Scientist: The target is a phasin family protein from Desulfuromonadaceae, possibly a single domain of it: MQEENEPKTEKKSNIEEMWNTALKTTQDTVKSLVRPATCYVQAAQKKIELTILSRKIAMAQSDLGKRIDQARDNQVANVFEDAEVKAALETLDPLKKTAAKLKEEIDNLQNQVCPAPPEDNEPKA

The starting design is a 67-residue minibinder: SNFLDAFREDASMARTDAGVDEAVDFSRDLLVDALRGHGVSESGLDRVRAHFATFRSIAKMMVRLNN

Predicted starting complex, target first:
Amino acid sequence: MQEENEPKTEKKSNIEEMWNTALKTTQDTVKSLVRPATCYVQAAQKKIELTILSRKIAMAQSDLGKRIDQARDNQVANVFEDAEVKAALETLDPLKKTAAKLKEEIDNLQNQVCPAPPEDNEPKA
Amino acid sequence: SNFLDAFREDASMARTDAGVDEAVDFSRDLLVDALRGHGVSESGLDRVRAHFATFRSIAKMMVRLNN
């Protein structure tokens, strides 16, 4: 009789490795498609990140609204003391701060002088 | 973290196949649109779309494992 199978933790770890591999492969593909122009490339990547983050913020704001509505239905005297509302705010506030920082970084990169390297600055052996 | 790390977090938290599809399709289209605006050819964009098909499959495996 074989001992019980404990595949769930190991399968989850294997799936995480599949994520890591797929993310690296995708990053390499994106790098190959975007010419390595210094801060123009960095600004484009940050714009993509900001756009995805904006969707996460909208979802977190929707969740916050749901938690506030539920706290009112449960007759919580101060909805901002409700544990679920606090947790929703703890999720939302850092996302908004990160988005503001990303927006500032994009503006800084786009306002900088981003000279193309005079030539390919390949390391010479 | 970079934009792909942000996407992984979002997609990995989906609890249903429909939630996975929504997260993947949304992020795929955002990335593709941004890369197109940066001058990437349609064949290059198709390579990126294929990567998101892989992400969809992986995220759905995680949904099934957690349910």

Where do they meet?

Colleague: The binder's three helices lie against a mostly helical site. One stretch of the target presents Ile15, Trp19, Leu23, Thr26 and Val30; another presents Ile48 and Ile52, near the charged Arg55 and Lys56. All structures and outcomes here come from computer predictions, not from laboratory measurements.

Scientist: Each candidate is compared with the parent sequence, the best design so far. The binder's Phe26, in helix 2, rests against the target's Arg55. Does Phe26Glu cost us anything in binding?

Colleague: No, predicted binding holds, and the parent stays. Glu26 forms a salt bridge with Arg55, perhaps offsetting the packing lost there and nearby.

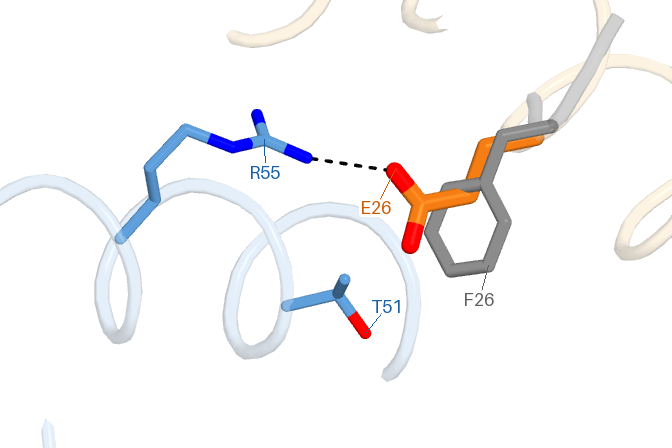
Phe26Glu near the target's Thr51 and Arg55, with the old side chain gray, the new one orange and target residues blue. The close-ups each come from a single predicted structure, whose polar contacts are dashed; only those that persist from model to model count as bonds in the text.

Scientist: His38, in helix 2, touches the target's Val34 and Tyr40. What happens to binding with His38Asn?

Colleague: It is predicted to improve, so this becomes the parent. Asn38 hydrogen-bonds to the target's Thr38 and contacts Val41. A small amide may suit that loop better than a ring.

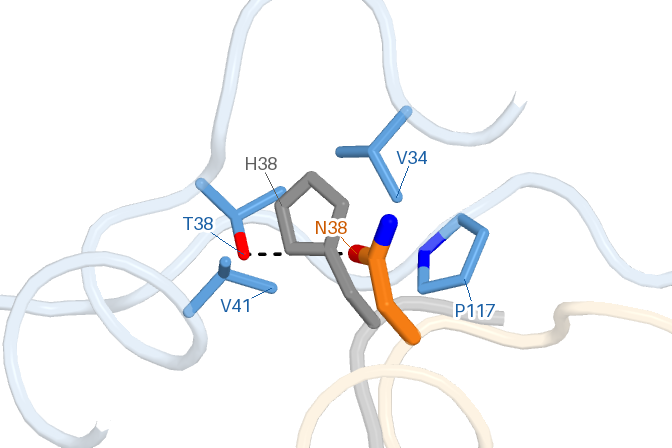
His38Asn with the target's Val34, Thr38, Val41 and Pro117.

Scientist: Binder Leu30 meets the target's Ile48. In helix 3, Phe55 covers Trp19, Ala22, Leu23 and Thr26, while Ile58 meets Met18 and Trp19. Does Leu30Gln/Phe55Trp/Ile58Met reduce affinity?

Colleague: Yes, predicted affinity falls sharply, and the candidate is dropped. The complex cannot be modelled reliably. Added polarity at 30 or crowding at 55 could be responsible, but no swap is isolated.

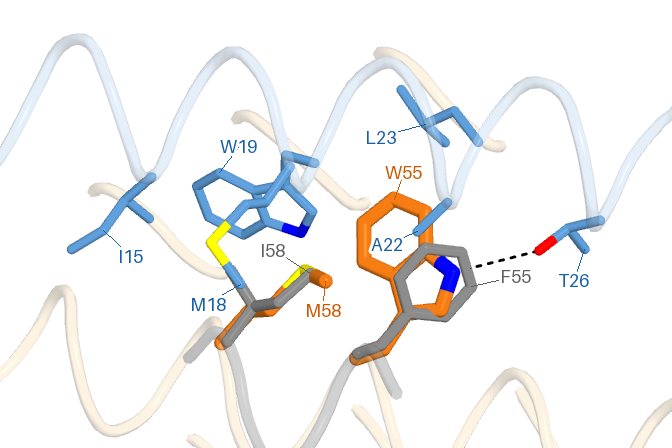
Phe55Trp and Ile58Met with the target's Met18, Trp19, Ala22, Leu23 and Thr26.

Scientist: Leu4, in helix 1, lies on the target's Leu23, Thr26 and Gln27. Is there a cost to Leu4Phe?

Colleague: None is predicted, nor any gain, so the parent stands. The ring keeps those partners and reaches Val30, suggesting room for either side chain.

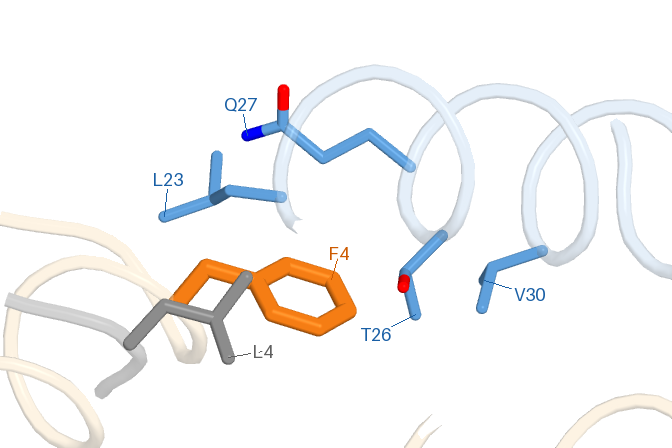
Leu4Phe with the target's Leu23, Thr26, Gln27 and Val30.

Scientist: Arg8, in helix 1, pairs with the target's Glu16, hydrogen-bonds to Asn20 and touches Trp19 and Leu23. What happens with Arg8Lys?

Colleague: Modelled binding stays level, and we keep arginine. Lysine, also long and positive, reproduces those contacts.

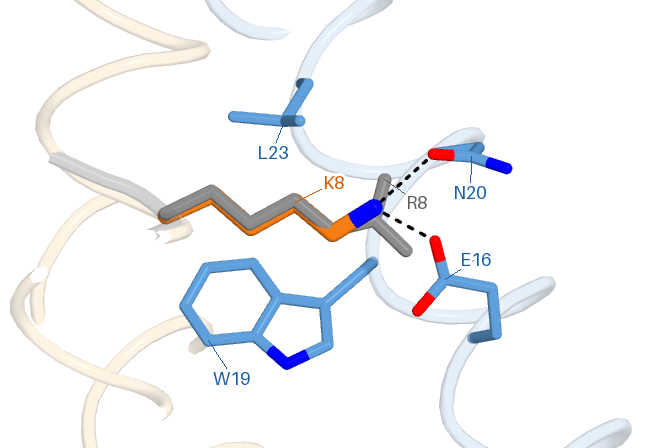
Arg8Lys with the target's Glu16, Trp19, Asn20 and Leu23.

Scientist: Binder Leu4 and Phe55 flank the target's Leu23 and Thr26, and Ala59, in helix 3, only grazes Trp19. Does Leu4Phe/Phe55Leu/Ala59Lys reduce affinity?

Colleague: No, it raises predicted affinity, and all three swaps enter the parent. Phe4 reaches Val30, Leu55 retains the old ring's partners, and Lys59 lies against Trp19. Leu4Phe made no difference alone, so the gain probably involves the other swaps or the combination.

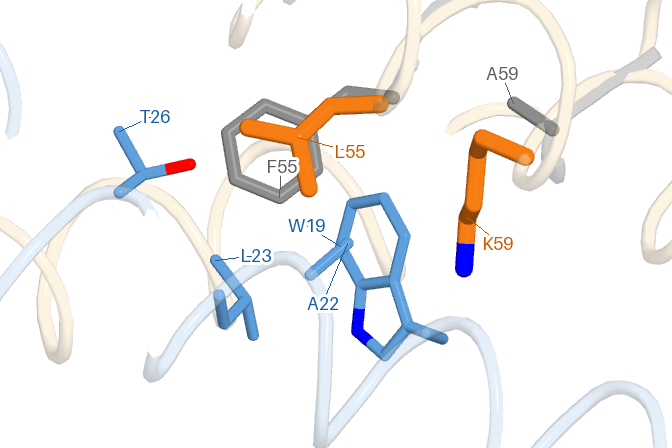
Phe55Leu and Ala59Lys with the target's Trp19, Ala22, Leu23 and Thr26.

Scientist: Leu31, in helix 2, now contacts the target's Val41. Does Leu31Phe cost us anything?

Colleague: Yes, some predicted binding is lost, so leucine stays. The ring meets Val30 instead, and the binder's Leu35 loses that contact. The new shape may disturb neighbouring packing.

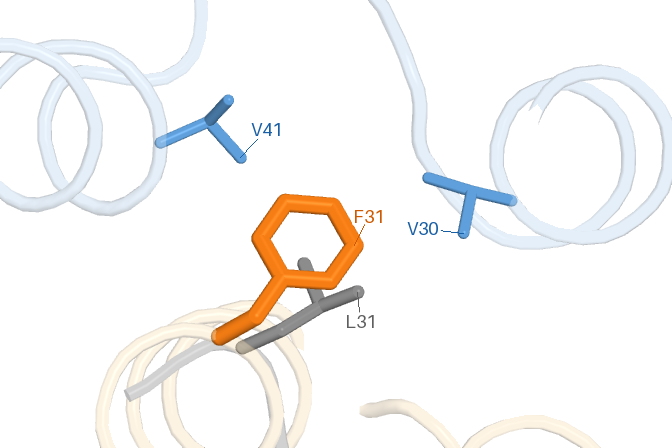
Leu31Phe with the target's Val30 and Val41.

Scientist: Met61, in helix 3, touches the target's Ile15. What happens with Met61Phe?

Colleague: Binding is expected to stay level, leaving the parent unchanged. Phenylalanine also contacts Ile15, so either hydrophobic group seems adequate.

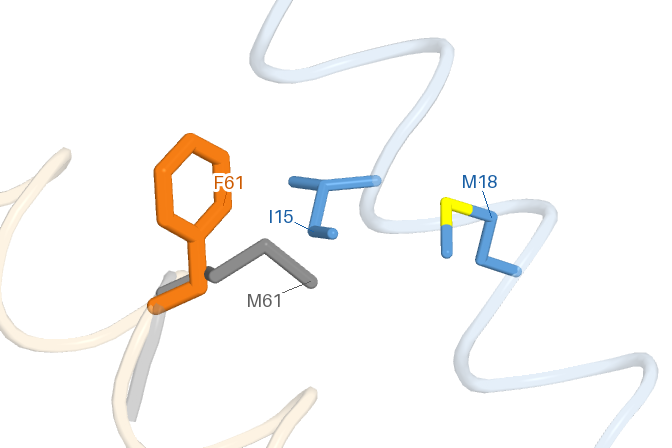
Met61Phe with the target's Ile15 and Met18.

Scientist: Asp10, in helix 1, touches the target's Ile48 and Ile52 and pairs with Arg55. Binder Ser27 skims Ile48, and Leu31 meets Val41. Does Asp10Glu/Ser27Leu/Leu31Ile reduce affinity?

Colleague: Yes, in the prediction, so it is set aside. Glu10 keeps the salt bridge but leaves Ile48, which Leu27 now contacts. Ile31 shifts to Val30, as phenylalanine did. That shift is a suspect, though the swaps can't be separated.

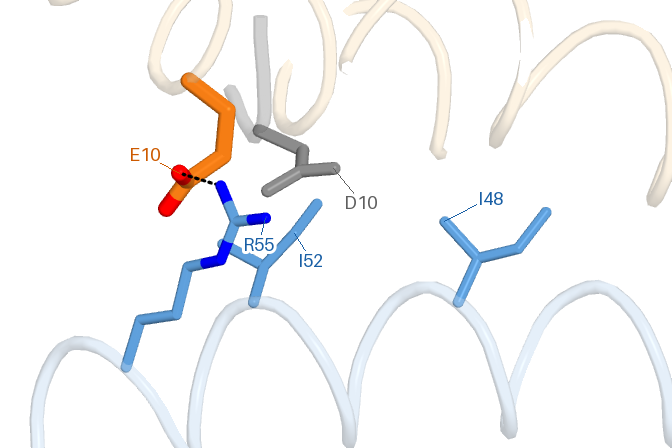
Asp10Glu with the target's Ile48, Ile52 and Arg55.

Scientist: The binder's Lys59 lies against the target's Trp19. Is there a cost to Lys59Met?

Colleague: Yes, computed binding weakens, and lysine stays. Methionine still touches Trp19, while helix 1 loses some contacts. Lysine's charge may favor the aromatic ring, but the contacts don't establish that.

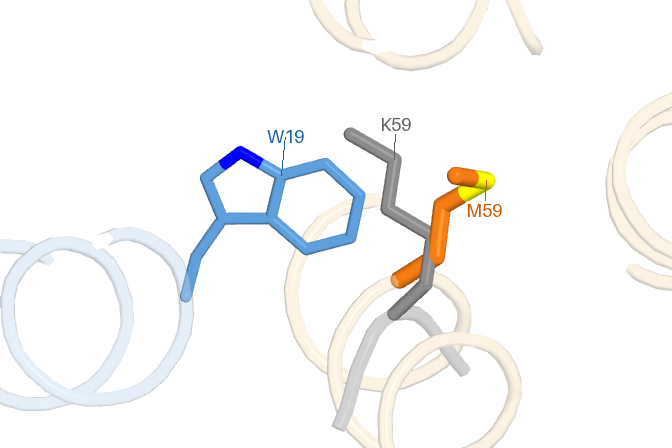
Lys59Met with the target's Trp19.

Scientist: Phe3, in helix 1, rests on the target's Ala44, Gln45 and Ile48. Binder Asn38 now contacts Val34, and Phe52, in helix 3, brushes Thr26. What happens with Phe3Glu/Asn38Phe/Phe52Leu?

Colleague: Predicted binding deteriorates greatly, so the parent remains. No dependable arrangement of the complex emerges. A charge on a hydrophobic patch or a bulky ring beside the loop could each hurt, but blame can't be assigned.

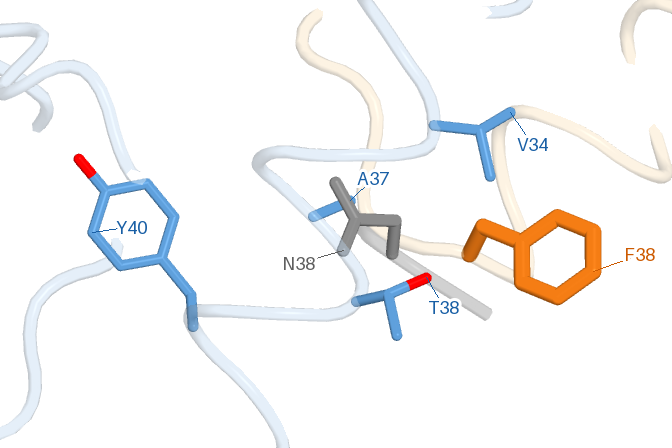
Asn38Phe with the target's Val34, Ala37, Thr38 and Tyr40.

Scientist: In helix 2, Phe26 now contacts the target's Ile48 and Thr51, while Ser27 and Gly37 lightly touch Ile48 and Tyr40, respectively. Does Phe26Glu/Ser27Thr/Gly37Glu reduce affinity?

Colleague: Yes, modelled affinity drops, and none is kept. Glu26 pairs with Arg55 but leaves Ile48, Thr27 has no consistent partner, and Glu37 meets Tyr40. Reduced cover on Ile48 may matter, although Phe26Glu alone was neutral in an earlier parent.

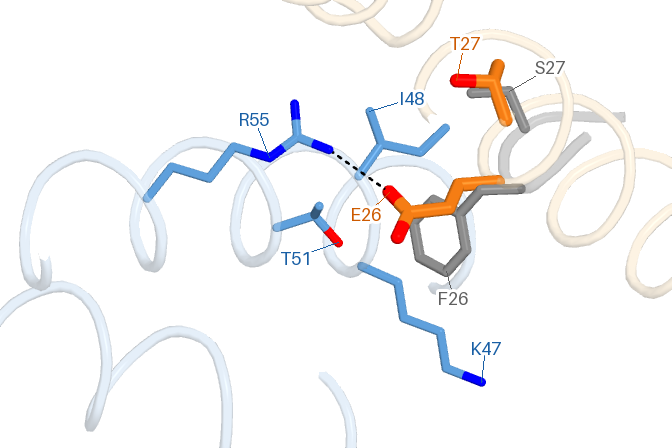
Phe26Glu and Ser27Thr with the target's Lys47, Ile48, Thr51 and Arg55.

Scientist: Ala6, in helix 1, touches the target's Ile48. Does Ala6Val cost us anything?

Colleague: No, predicted binding holds, and the parent is unchanged. Valine also reaches Gln45 and Glu49, but those polar neighbours may offer it little.

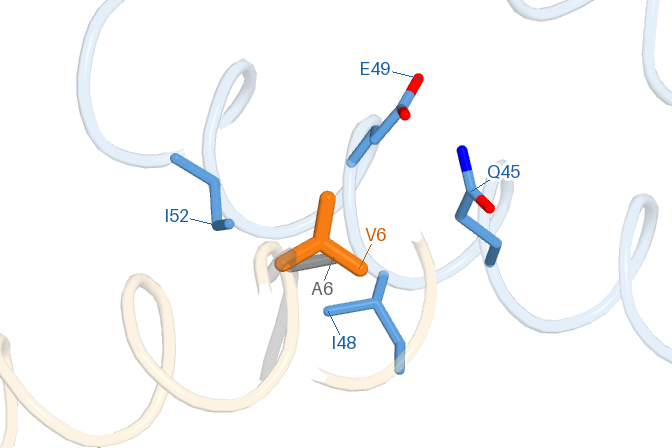
Ala6Val with the target's Gln45, Ile48, Glu49 and Ile52.

Scientist: Asn66, near the end of helix 3, hydrogen-bonds to the target's Lys12. What happens with Asn66Trp?

Colleague: Computed binding stays level, so asparagine remains. Tryptophan trades the hydrogen bond for packing against Lys12 and Glu16, apparently an even exchange.

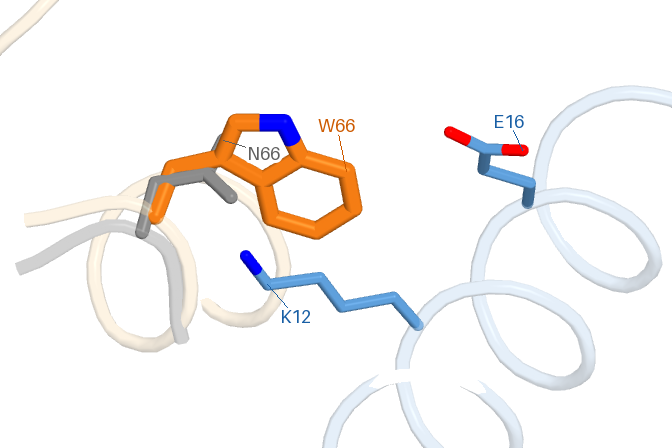
Asn66Trp with the target's Lys12 and Glu16.

Scientist: Back to binder Leu31, against the target's Val41. Does Leu31Val reduce affinity?

Colleague: Yes, predicted affinity declines, and we keep leucine. Valine contacts Val30 instead, as phenylalanine and isoleucine did. With both larger and smaller replacements faring worse, leucine's particular shape probably matters.

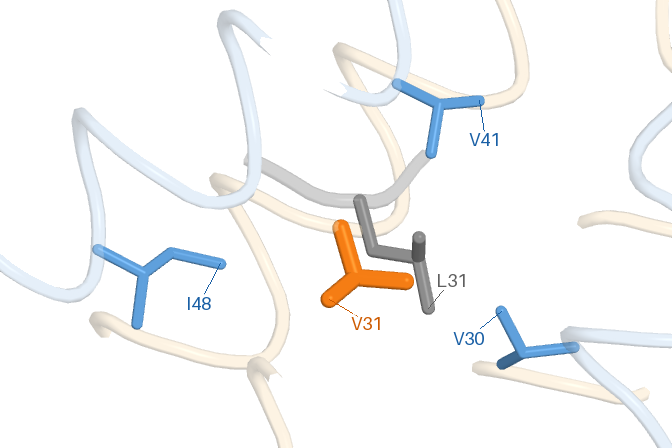
Leu31Val with the target's Val30, Val41 and Ile48.

Scientist: Binder Phe3 covers the target's Ala44, Gln45 and Ile48, with a backbone hydrogen bond to Gln45. Is there a cost to Phe3Ala?

Colleague: Yes, binding is predicted to weaken, so the ring stays. Alanine retains only Ile48, and other helix 1 contacts disappear. The ring likely helps seat that helix.

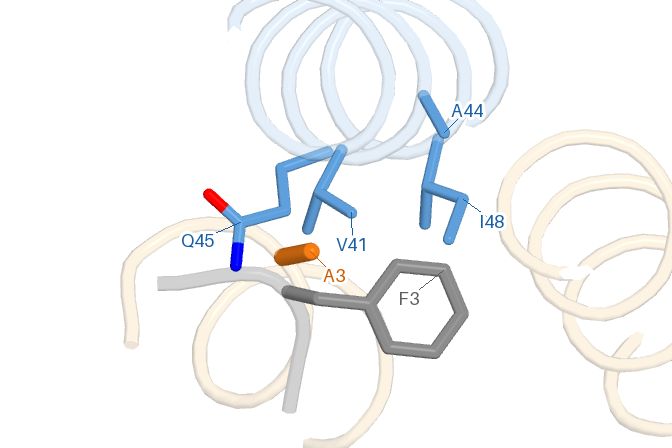
Phe3Ala with the target's Val41, Ala44, Gln45 and Ile48.

Scientist: Binder Asp10 sits against the target's Ile48 and Ile52 and forms a salt bridge with Arg55. What happens with Asp10Leu?

Colleague: Predicted binding improves greatly, making this the parent. Leucine gives up the salt bridge and keeps both isoleucines. Shielding a carboxylate from water is costly, so a hydrophobic side chain probably suits this patch much better. The binder's Asn38 also regains its hydrogen bond to Thr38.

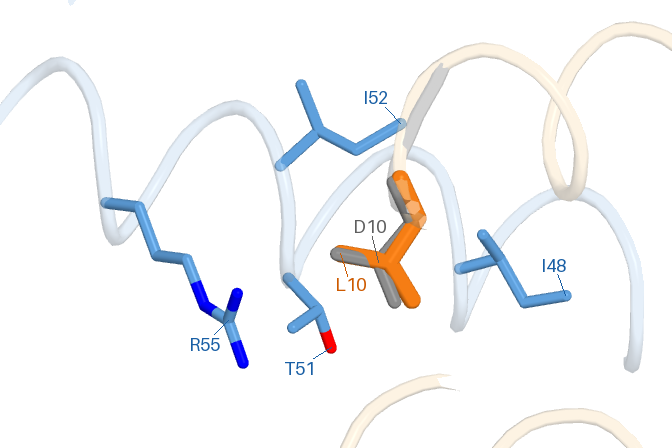
Asp10Leu with the target's Ile48, Thr51, Ile52 and Arg55.

Scientist: Met62, in helix 3, contacts the target's Ile15 and Trp19. Does Met62Arg reduce affinity?

Colleague: No, expected affinity is about the same, and methionine stays. Arginine touches Ile15 and Lys12. Its charge approaches Lys12's like charge, but water may soften the repulsion.

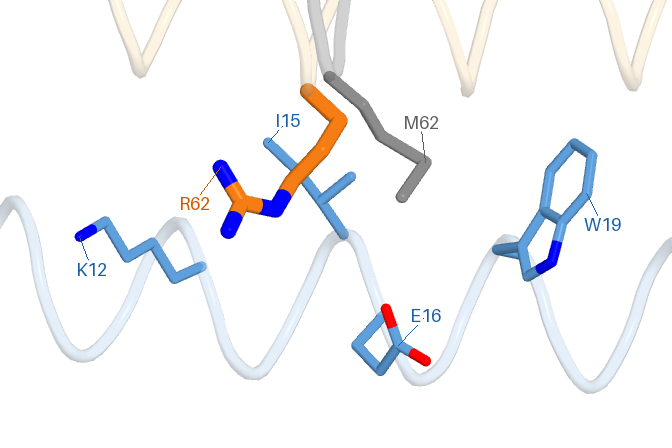
Met62Arg with the target's Lys12, Ile15, Glu16 and Trp19.

Scientist: Binder Phe26 rests on the target's Ile48 and Thr51. Does Phe26Leu cost us anything?

Colleague: No, modelled binding holds, and the parent stands. Leucine keeps only Thr51. Together with the lone glutamate swap, this suggests the ring is dispensable.

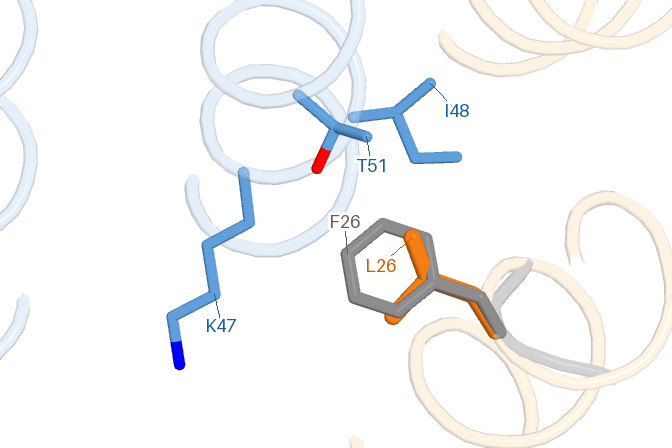
Phe26Leu with the target's Lys47, Ile48 and Thr51.

Scientist: Which design comes out best overall?

Colleague: The one carrying Leu4Phe/Asp10Leu/His38Asn/Phe55Leu/Ala59Lys, with a confidently modelled interface and far better predicted binding than the start: SNFFDAFRELASMARTDAGVDEAVDFSRDLLVDALRGNGVSESGLDRVRAHFATLRSIKKMMVRLNN

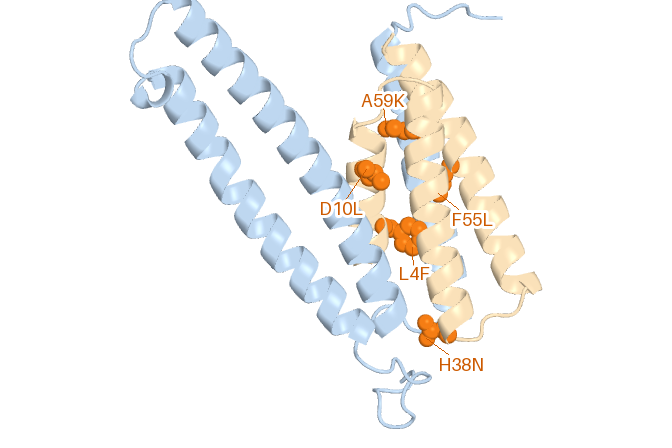
The whole final complex, with the target pale blue, the binder pale orange and side chains that differ from the start as orange spheres.

Scientist: So what does this target want from a binder?

Colleague: The predictions favor hydrophobic cover on the target's Ile48 and Ile52, above all leucine at binder position 10, even at the price of a salt bridge. They also favor a ring at 3, leucine at 31, and asparagine at 38 beside the target's Thr38 loop. Around the target's Trp19 through Val30, they favor Phe4, Leu55 and Lys59 as a set, with lysine preferred to methionine at 59. Binder positions 6, 8, 26, 61, 62 and 66 tolerate the single swaps tried, without gain.

They argue against an acid at 10, trimming Phe3 to alanine, and reshaping Leu31. The combinations with tryptophan at 55 or glutamate at 3 fare worst, though neither swap is tested alone.